User: The target is a Cupin 2 conserved barrel domain-containing protein from the Bacteroidota/Chlorobiota group: MTTSKREDVSQSEKAYIDSLITKYLNIRTIHFGDSPREAIRYDKRPQMYGGEGVVYLLQMFAEGELVNNRIGAYMILPTSDDSIGFHTHGSRNEQEIYVILEGVGQYLEKDSWESPEKKHEVVKGNITTMMGKGFHGIKNIGESPLIIFVITTNEKKVRSVSVDTGI

The starting design is a 74-residue minibinder: GVELTAGELDFFKHILNQVLNDYEYDGKIKDPESVSRNYADLASDFEIAMLNNYPEEVADALLALFKAELDKLR

Co-folded model of the target and the binder:
């Protein structure tokens, strides 16, 4: 029973993660009306969803801060063959978007668990999106870190009470 | 009864791990009380994943296995 959990990241490992991403990106959240802020949490997910190696997540938003979202984070697959295994978002009625910011990845999809996999090479600037009952994963196939911004959306009403916008 | 194949049991183990890992990562489960508090949502998420991949008869059998695992945790 292998689980992938949110883990505290040591000071030295935090410095390592910073070195992976700040070479390429100035990571800050510019929230309207507020001071700019840094990543609020560093997560480590070894063998994420049955993948290989490790995935780091830099959470850019607090829980509950995103409307109709769970995740807004940088994901870093630091070395070749680090991967996120196949997983589904259909059980949560959830869309997941990857924006590739650096590196070379292999995006993997299956229509169902027993379906043959399909592969797509993805590079900087490419976007993937997935919603529904299929399965997807991604693998670093390059020589540099694979850096992704991930955002999810969930099917919830943004306004549940009023349709009057007022003028 | 429904006899479950090795492939169906492999899928069960994968989705069991995914659903539990996601709830733990989100901070929703960490002890028996939190498993009980989230029981209906866990079962619903698992059931949807099963029905997306298998006929109702197989999905119901896999859901029963999932509920048995949840009962061990709460």
């Amino acid at each position: 029973m292998t689980t992938s959990k949110r883990e505290d990241v040591s000071q030295s490992e935090k410095a390592y993660i910073d070195s992976l991403i700040t070479k390429y990106l100035n990571i800050r959240t510019i929230h309207f009306g507020d001071s700019p802020r840094e990543a609020i949490r560093y997560d480590k997910r070894p063998q994420m969803y049955g993948g290989e190696g490790v995935v780091y997540l830099l959470q850019m938003f607090a829980e509950g801060e995103l409307v109709n979202n769970r995740i807004g984070a940088y994901m870093i697959l630091p070395t070749s063959d680090d991967s996120i295994g196949f997983h589904t978002h259909g059980s949560r009625n959830e869309q997941e978007i990857y924006v590739i910011l650096e590196g070379v990845g292999q995006y993997l999809e299956k229509d169902s668990w027993e379906s043959p996999e399909k592969k797509h090479e993805v590079v900087k600037g490419n976007i993937t999106t997935m919603m529904g009952k299929g399965f997807h994963g991604i693998k670093n196939i390059g020589e540099s870190p694979l850096i992704i911004f991930v955002i999810t959306t969930n099917e919830k009403k943004v306004r549940s009470v009023s349709v009057d916008t007022g003028i | 009864g429904v006899e479950l194949t090795a492939g169906e049991l492999d899928f069960f183990k994968h989705i069991l791990n995914q659903v539990l890992n996601d709830y733990e990562y989100d901070g929703k489960i960490k002890d028996p009380e939190s498993v009980s508090r989230n029981y209906a949502d866990l079962a619903s998420d698992f059931e949807i994943a099963m029905l997306n991949n298998y006929p109702e008869e197989v999905a119901d059998a896999l859901l029963a296995l999932f509920k048995a695992e949840l009962d061990k945790l709460r």

Where does it sit on the target?

Reply: The binder's first two helices lie across strands and loops. The site includes the target's aromatic Y49, W113 and F135, a loop running from F86 to R92, and a charged patch around R6, D43 and R45. All structures and effects on binding here are computed estimates, presumably reasonable but not measured.

User: The first round is Y25→Q in the binder. How does it fare?

Reply: Y25, on helix 1, rests against the target's R6, D43 and R45. It hydrogen bonds to D43 and Q59, and through its backbone to R6. The substitution ranks worse than the start, which remains the incumbent. The variant cannot be placed reliably, but glutamine probably lacks the reach and broad surface that tyrosine offers this patch.

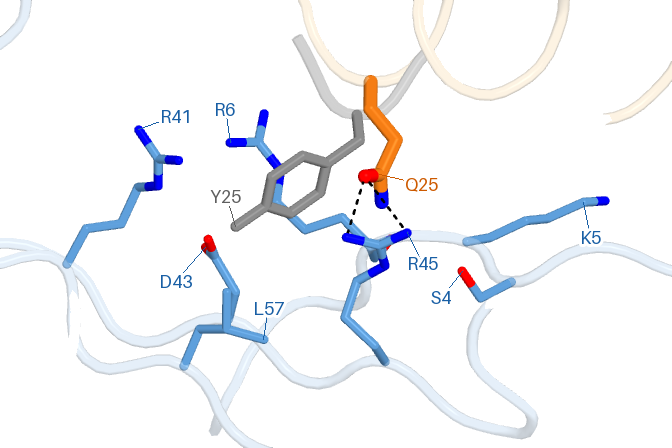
Y25→Q near R6, D43 and R45, with the old side chain gray, the new one orange and target residues blue. These views use one predicted model apiece and draw its polar contacts as dashes; a bond that most other predictions lack is treated as absent in the text.

User: What about F11→A?

Reply: F11, on helix 1, lies against the target's W113 and F135. Alanine ranks about level with the incumbent and is not kept. It still touches W113, but the binder shifts, gaining contacts with target W113 and S91 while losing hydrogen bonds to S4, R6 and Q59. The ring seems dispensable, perhaps because these changes offset each other.

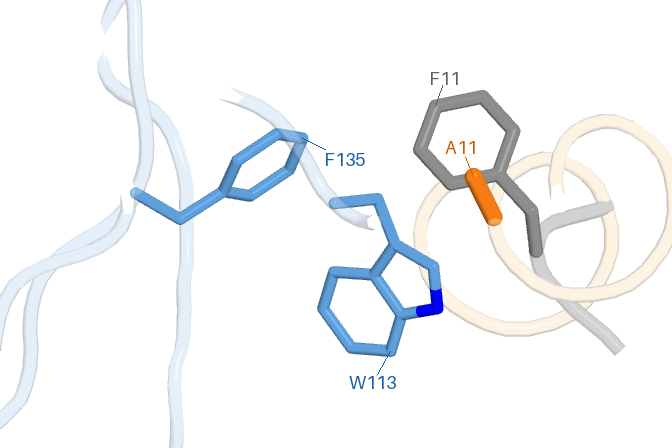
F11→A beside target W113 and F135.

User: How does N53→L do?

Reply: From helix 2, N53 hydrogen bonds to the backbone of target W113 and touches F135. Leucine scores below the incumbent, and its binding geometry is uncertain. It is similar in size but has no side-chain amide, so the lost hydrogen bond is a likely cause.

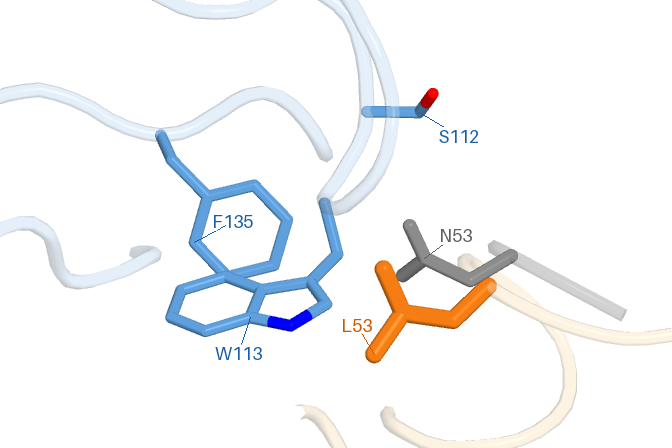
N53→L near target S112, W113 and F135, with the variant laid onto the earlier pose.

User: And F11→D?

Reply: This puts a small acid in place of the ring that meets target W113 and F135. The ranking hardly moves, and the incumbent stays. In a shifted pose, D11 touches target S112 and F135 and hydrogen bonds to the W113 backbone. Binder H14 trades its hydrogen bond to F86 for one to W113, and bonds to target S4 and R6 disappear. Again, gains may balance losses.

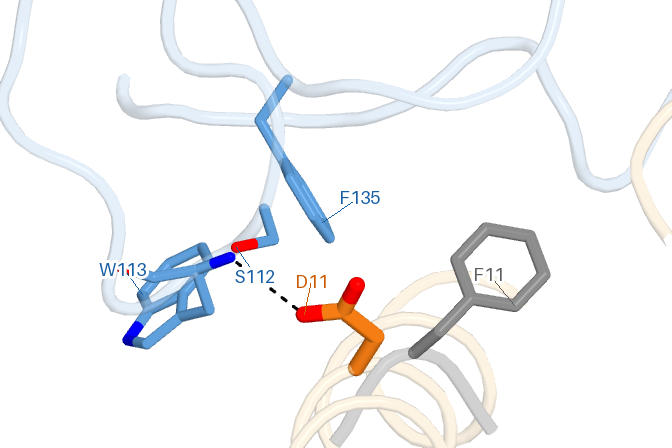
F11→D near target S112, W113 and F135, with the old binder laid onto the new pose.

User: What happens with I15→W?

Reply: I15, on helix 1, sits against target F135. Tryptophan is predicted to destabilize the complex. No dependable pose emerges, though the bulky indole plausibly needs more room than this spot offers.

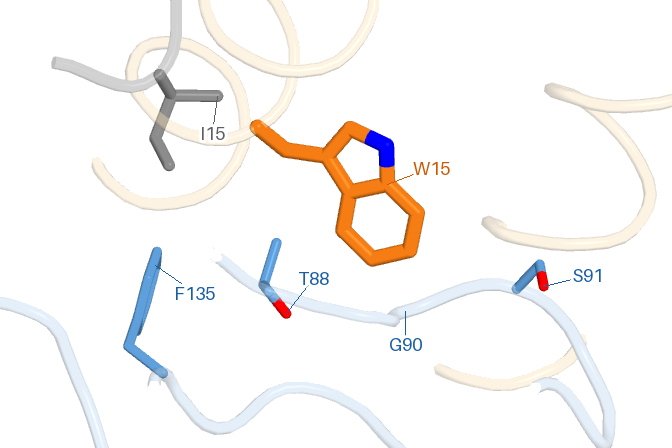
I15→W among target T88, G90, S91 and F135.

User: Where does Q18→F rank?

Reply: Q18, on helix 1, contacts target Y49 and H87 and hydrogen bonds to the T88 backbone. Phenylalanine ranks far lower than the incumbent. Without a trustworthy structure the reason is a guess, but a large, rigid ring may crowd the target's loop.

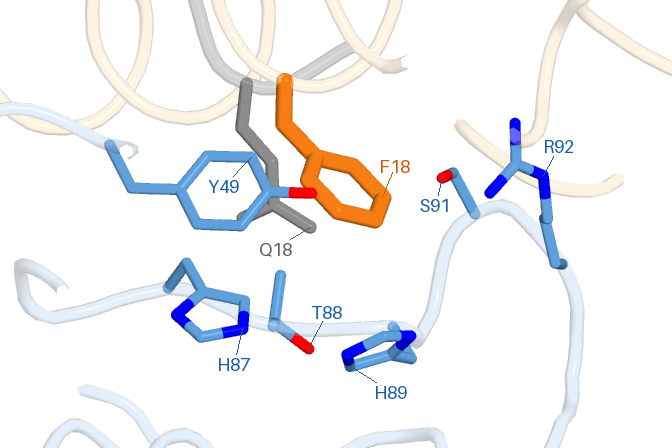
Q18→F beside target Y49, H87 and T88.

User: What does D10→L do?

Reply: D10, on helix 1, only grazes target W113. The variant scores far below the incumbent and has no convincing placement. So faint a starting contact does not explain so large a drop. The position may simply favor a polar or acidic side chain.

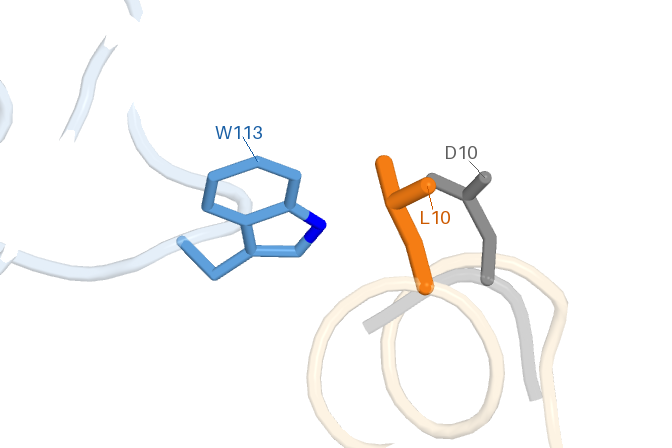
D10→L near target W113, with the variant laid onto the earlier pose.

User: And the round with Y25→V?

Reply: This removes the ring lying along target R6, D43 and R45, together with the hydroxyl that can bond to D43 and Q59. Valine ranks worse, leaving the start as the incumbent. Its pose is unresolved, but both replacements suggest that this patch prefers a long aromatic side chain with a polar tip.

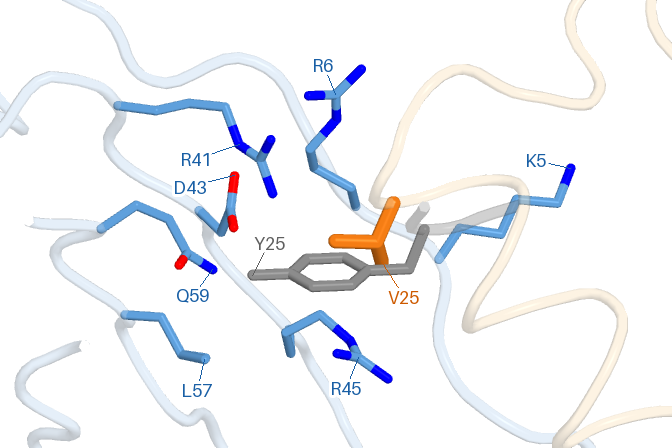
Y25→V near target R6, D43, R45 and Q59.

User: How about A49→I?

Reply: A49, on helix 2, just brushes target S91. Isoleucine is predicted to stabilize the complex, and this variant becomes the incumbent. I49 nestles against target T88 and S91, and binder D45 also reaches S91. The larger nonpolar side chain probably fills space that alanine leaves open beside the loop.

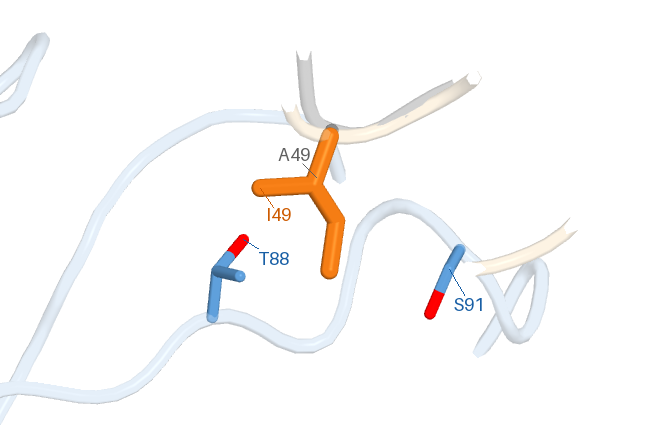
A49→I beside target T88 and S91.

User: With I49 in place, what comes of I15→V?

Reply: In this incumbent, I15 makes only light contact with target F135. Valine ranks lower and is dropped. It has no consistent target contact, and binder D22 loses a salt bridge to target R45. Taken with the tryptophan result, this suggests that isoleucine is near the preferred size.

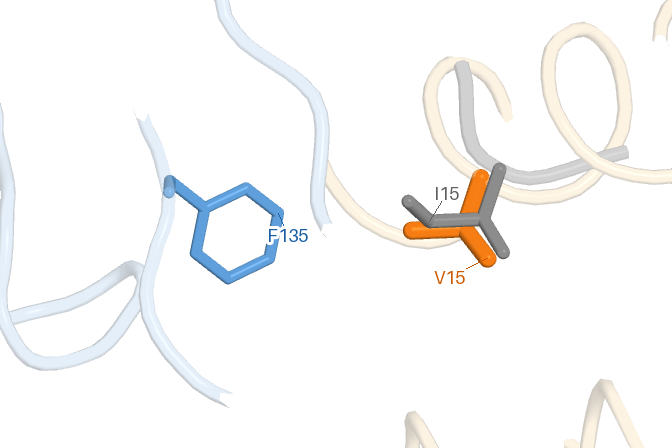
I15→V near target F135.

User: How does D22→W compare?

Reply: D22, on helix 1, forms salt bridges with target R45 and R92, hydrogen bonds to Y49, and lies against Y49 and R92. Tryptophan scores below the incumbent. It retains the Y49 bond and the packing, while binder N21 and D45 gain hydrogen bonds to target R45 and S91, respectively. These apparently cannot make up for removing a negative charge near the arginines.

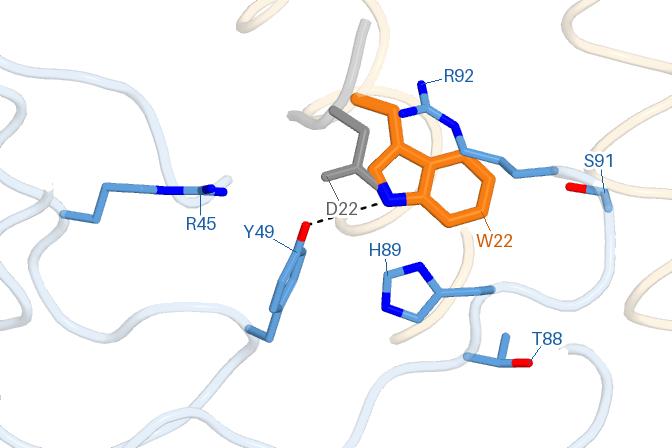
D22→W among target R45, Y49 and R92.

User: What about N21→E?

Reply: N21, on helix 1, is only marginally in contact with target S4 in the incumbent. Glutamate ranks higher and is carried forward with I49. E21 forms a salt bridge with target R45, rests on Y49 and hydrogen bonds to its backbone. Binder D22 gives up its own bridge to R45, so the advantage may come from a longer acid engaging R45 and Y49 together.

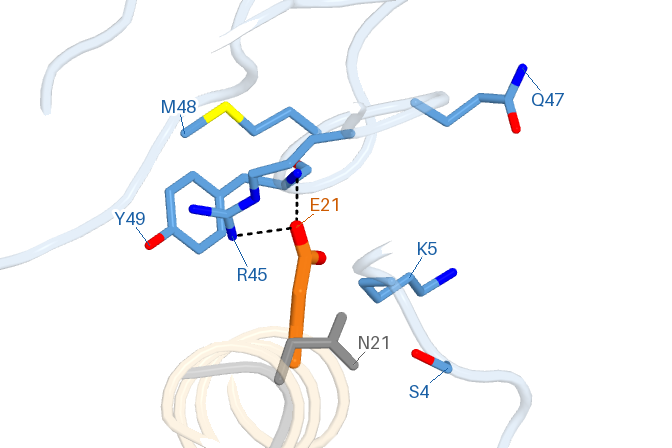
N21→E near target S4, R45 and Y49.

User: How does Q18→V fare?

Reply: Q18 still touches target Y49 and H87 and bonds to the T88 backbone. Valine scores about the same as the incumbent, so glutamine stays. V18 keeps only the Y49 contact. The hydrogen bond therefore looks optional, and phenylalanine's penalty more likely reflects its bulk.

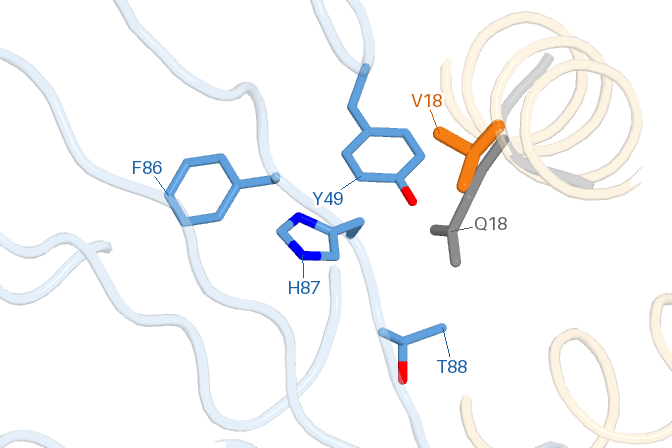
Q18→V beside target Y49, H87 and T88.

User: What happens with F11→G?

Reply: The incumbent's F11 leans on target W113 and F135. Glycine ranks better, and the substitution joins I49 and E21. G11 hardly reaches W113, but binder I15 now settles against F135. Removing the side chain may let the helix fit more closely. Alanine and aspartate bring no gain in the starting design, so the benefit could be specific to glycine or depend on the other substitutions.

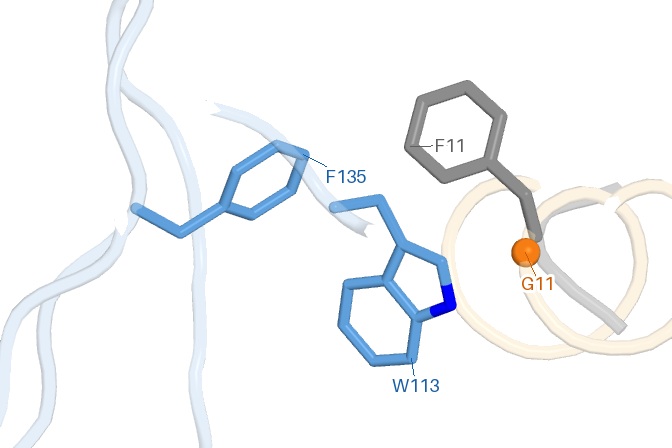
F11→G beside target W113 and F135.

User: And D10→E?

Reply: D10 now hydrogen bonds to target W113. Glutamate leaves the ranking essentially unchanged and is not adopted. E10 finds no lasting partner, and binder L20 and L73 lose touch with target T3 and M1, respectively. Set against leucine's large drop, this suggests that charge or polarity matters more than that particular bond.

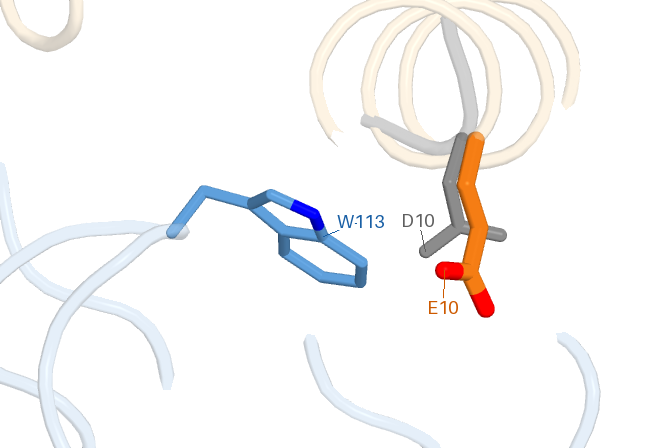
D10→E near target W113.

User: Which design ranks highest overall?

Reply: The one carrying F11→G + N21→E + A49→I, which ranks far better than the start and has a confidently predicted interface: GVELTAGELDGFKHILNQVLEDYEYDGKIKDPESVSRNYADLASDFEIIMLNNYPEEVADALLALFKAELDKLR

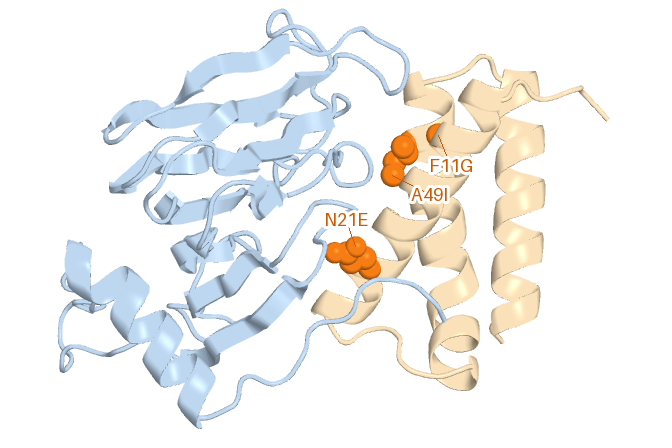
The final complex, with the target pale blue, the binder pale orange and the side chains changed by F11→G + N21→E + A49→I as orange spheres.

User: What does this target want from a binder?

Reply: On binder helix 1, the predictions favor tyrosine at 25 for the target's R6, D43, R45 and Q59, and acids at 21 and 22 near Y49 and the neighboring arginines. Position 15 does best with a medium-sized isoleucine against target F135. Binder H14 also contacts target F86 and W113, though no substitution tests its importance. On helix 2, they favor isoleucine at 49 against target T88 and S91, and asparagine at 53 to bond with the W113 backbone.

Other binder positions allow more choice. Position 10 accepts either acid, and 18 takes glutamine or valine. Position 11 needs no ring despite its aromatic neighbors, and glycine is favored there alongside E21 and I49.

The predictions argue against large aromatics at 15, 18 and 22, leucine at 10 or 53, and shorter side chains in place of I15 or Y25.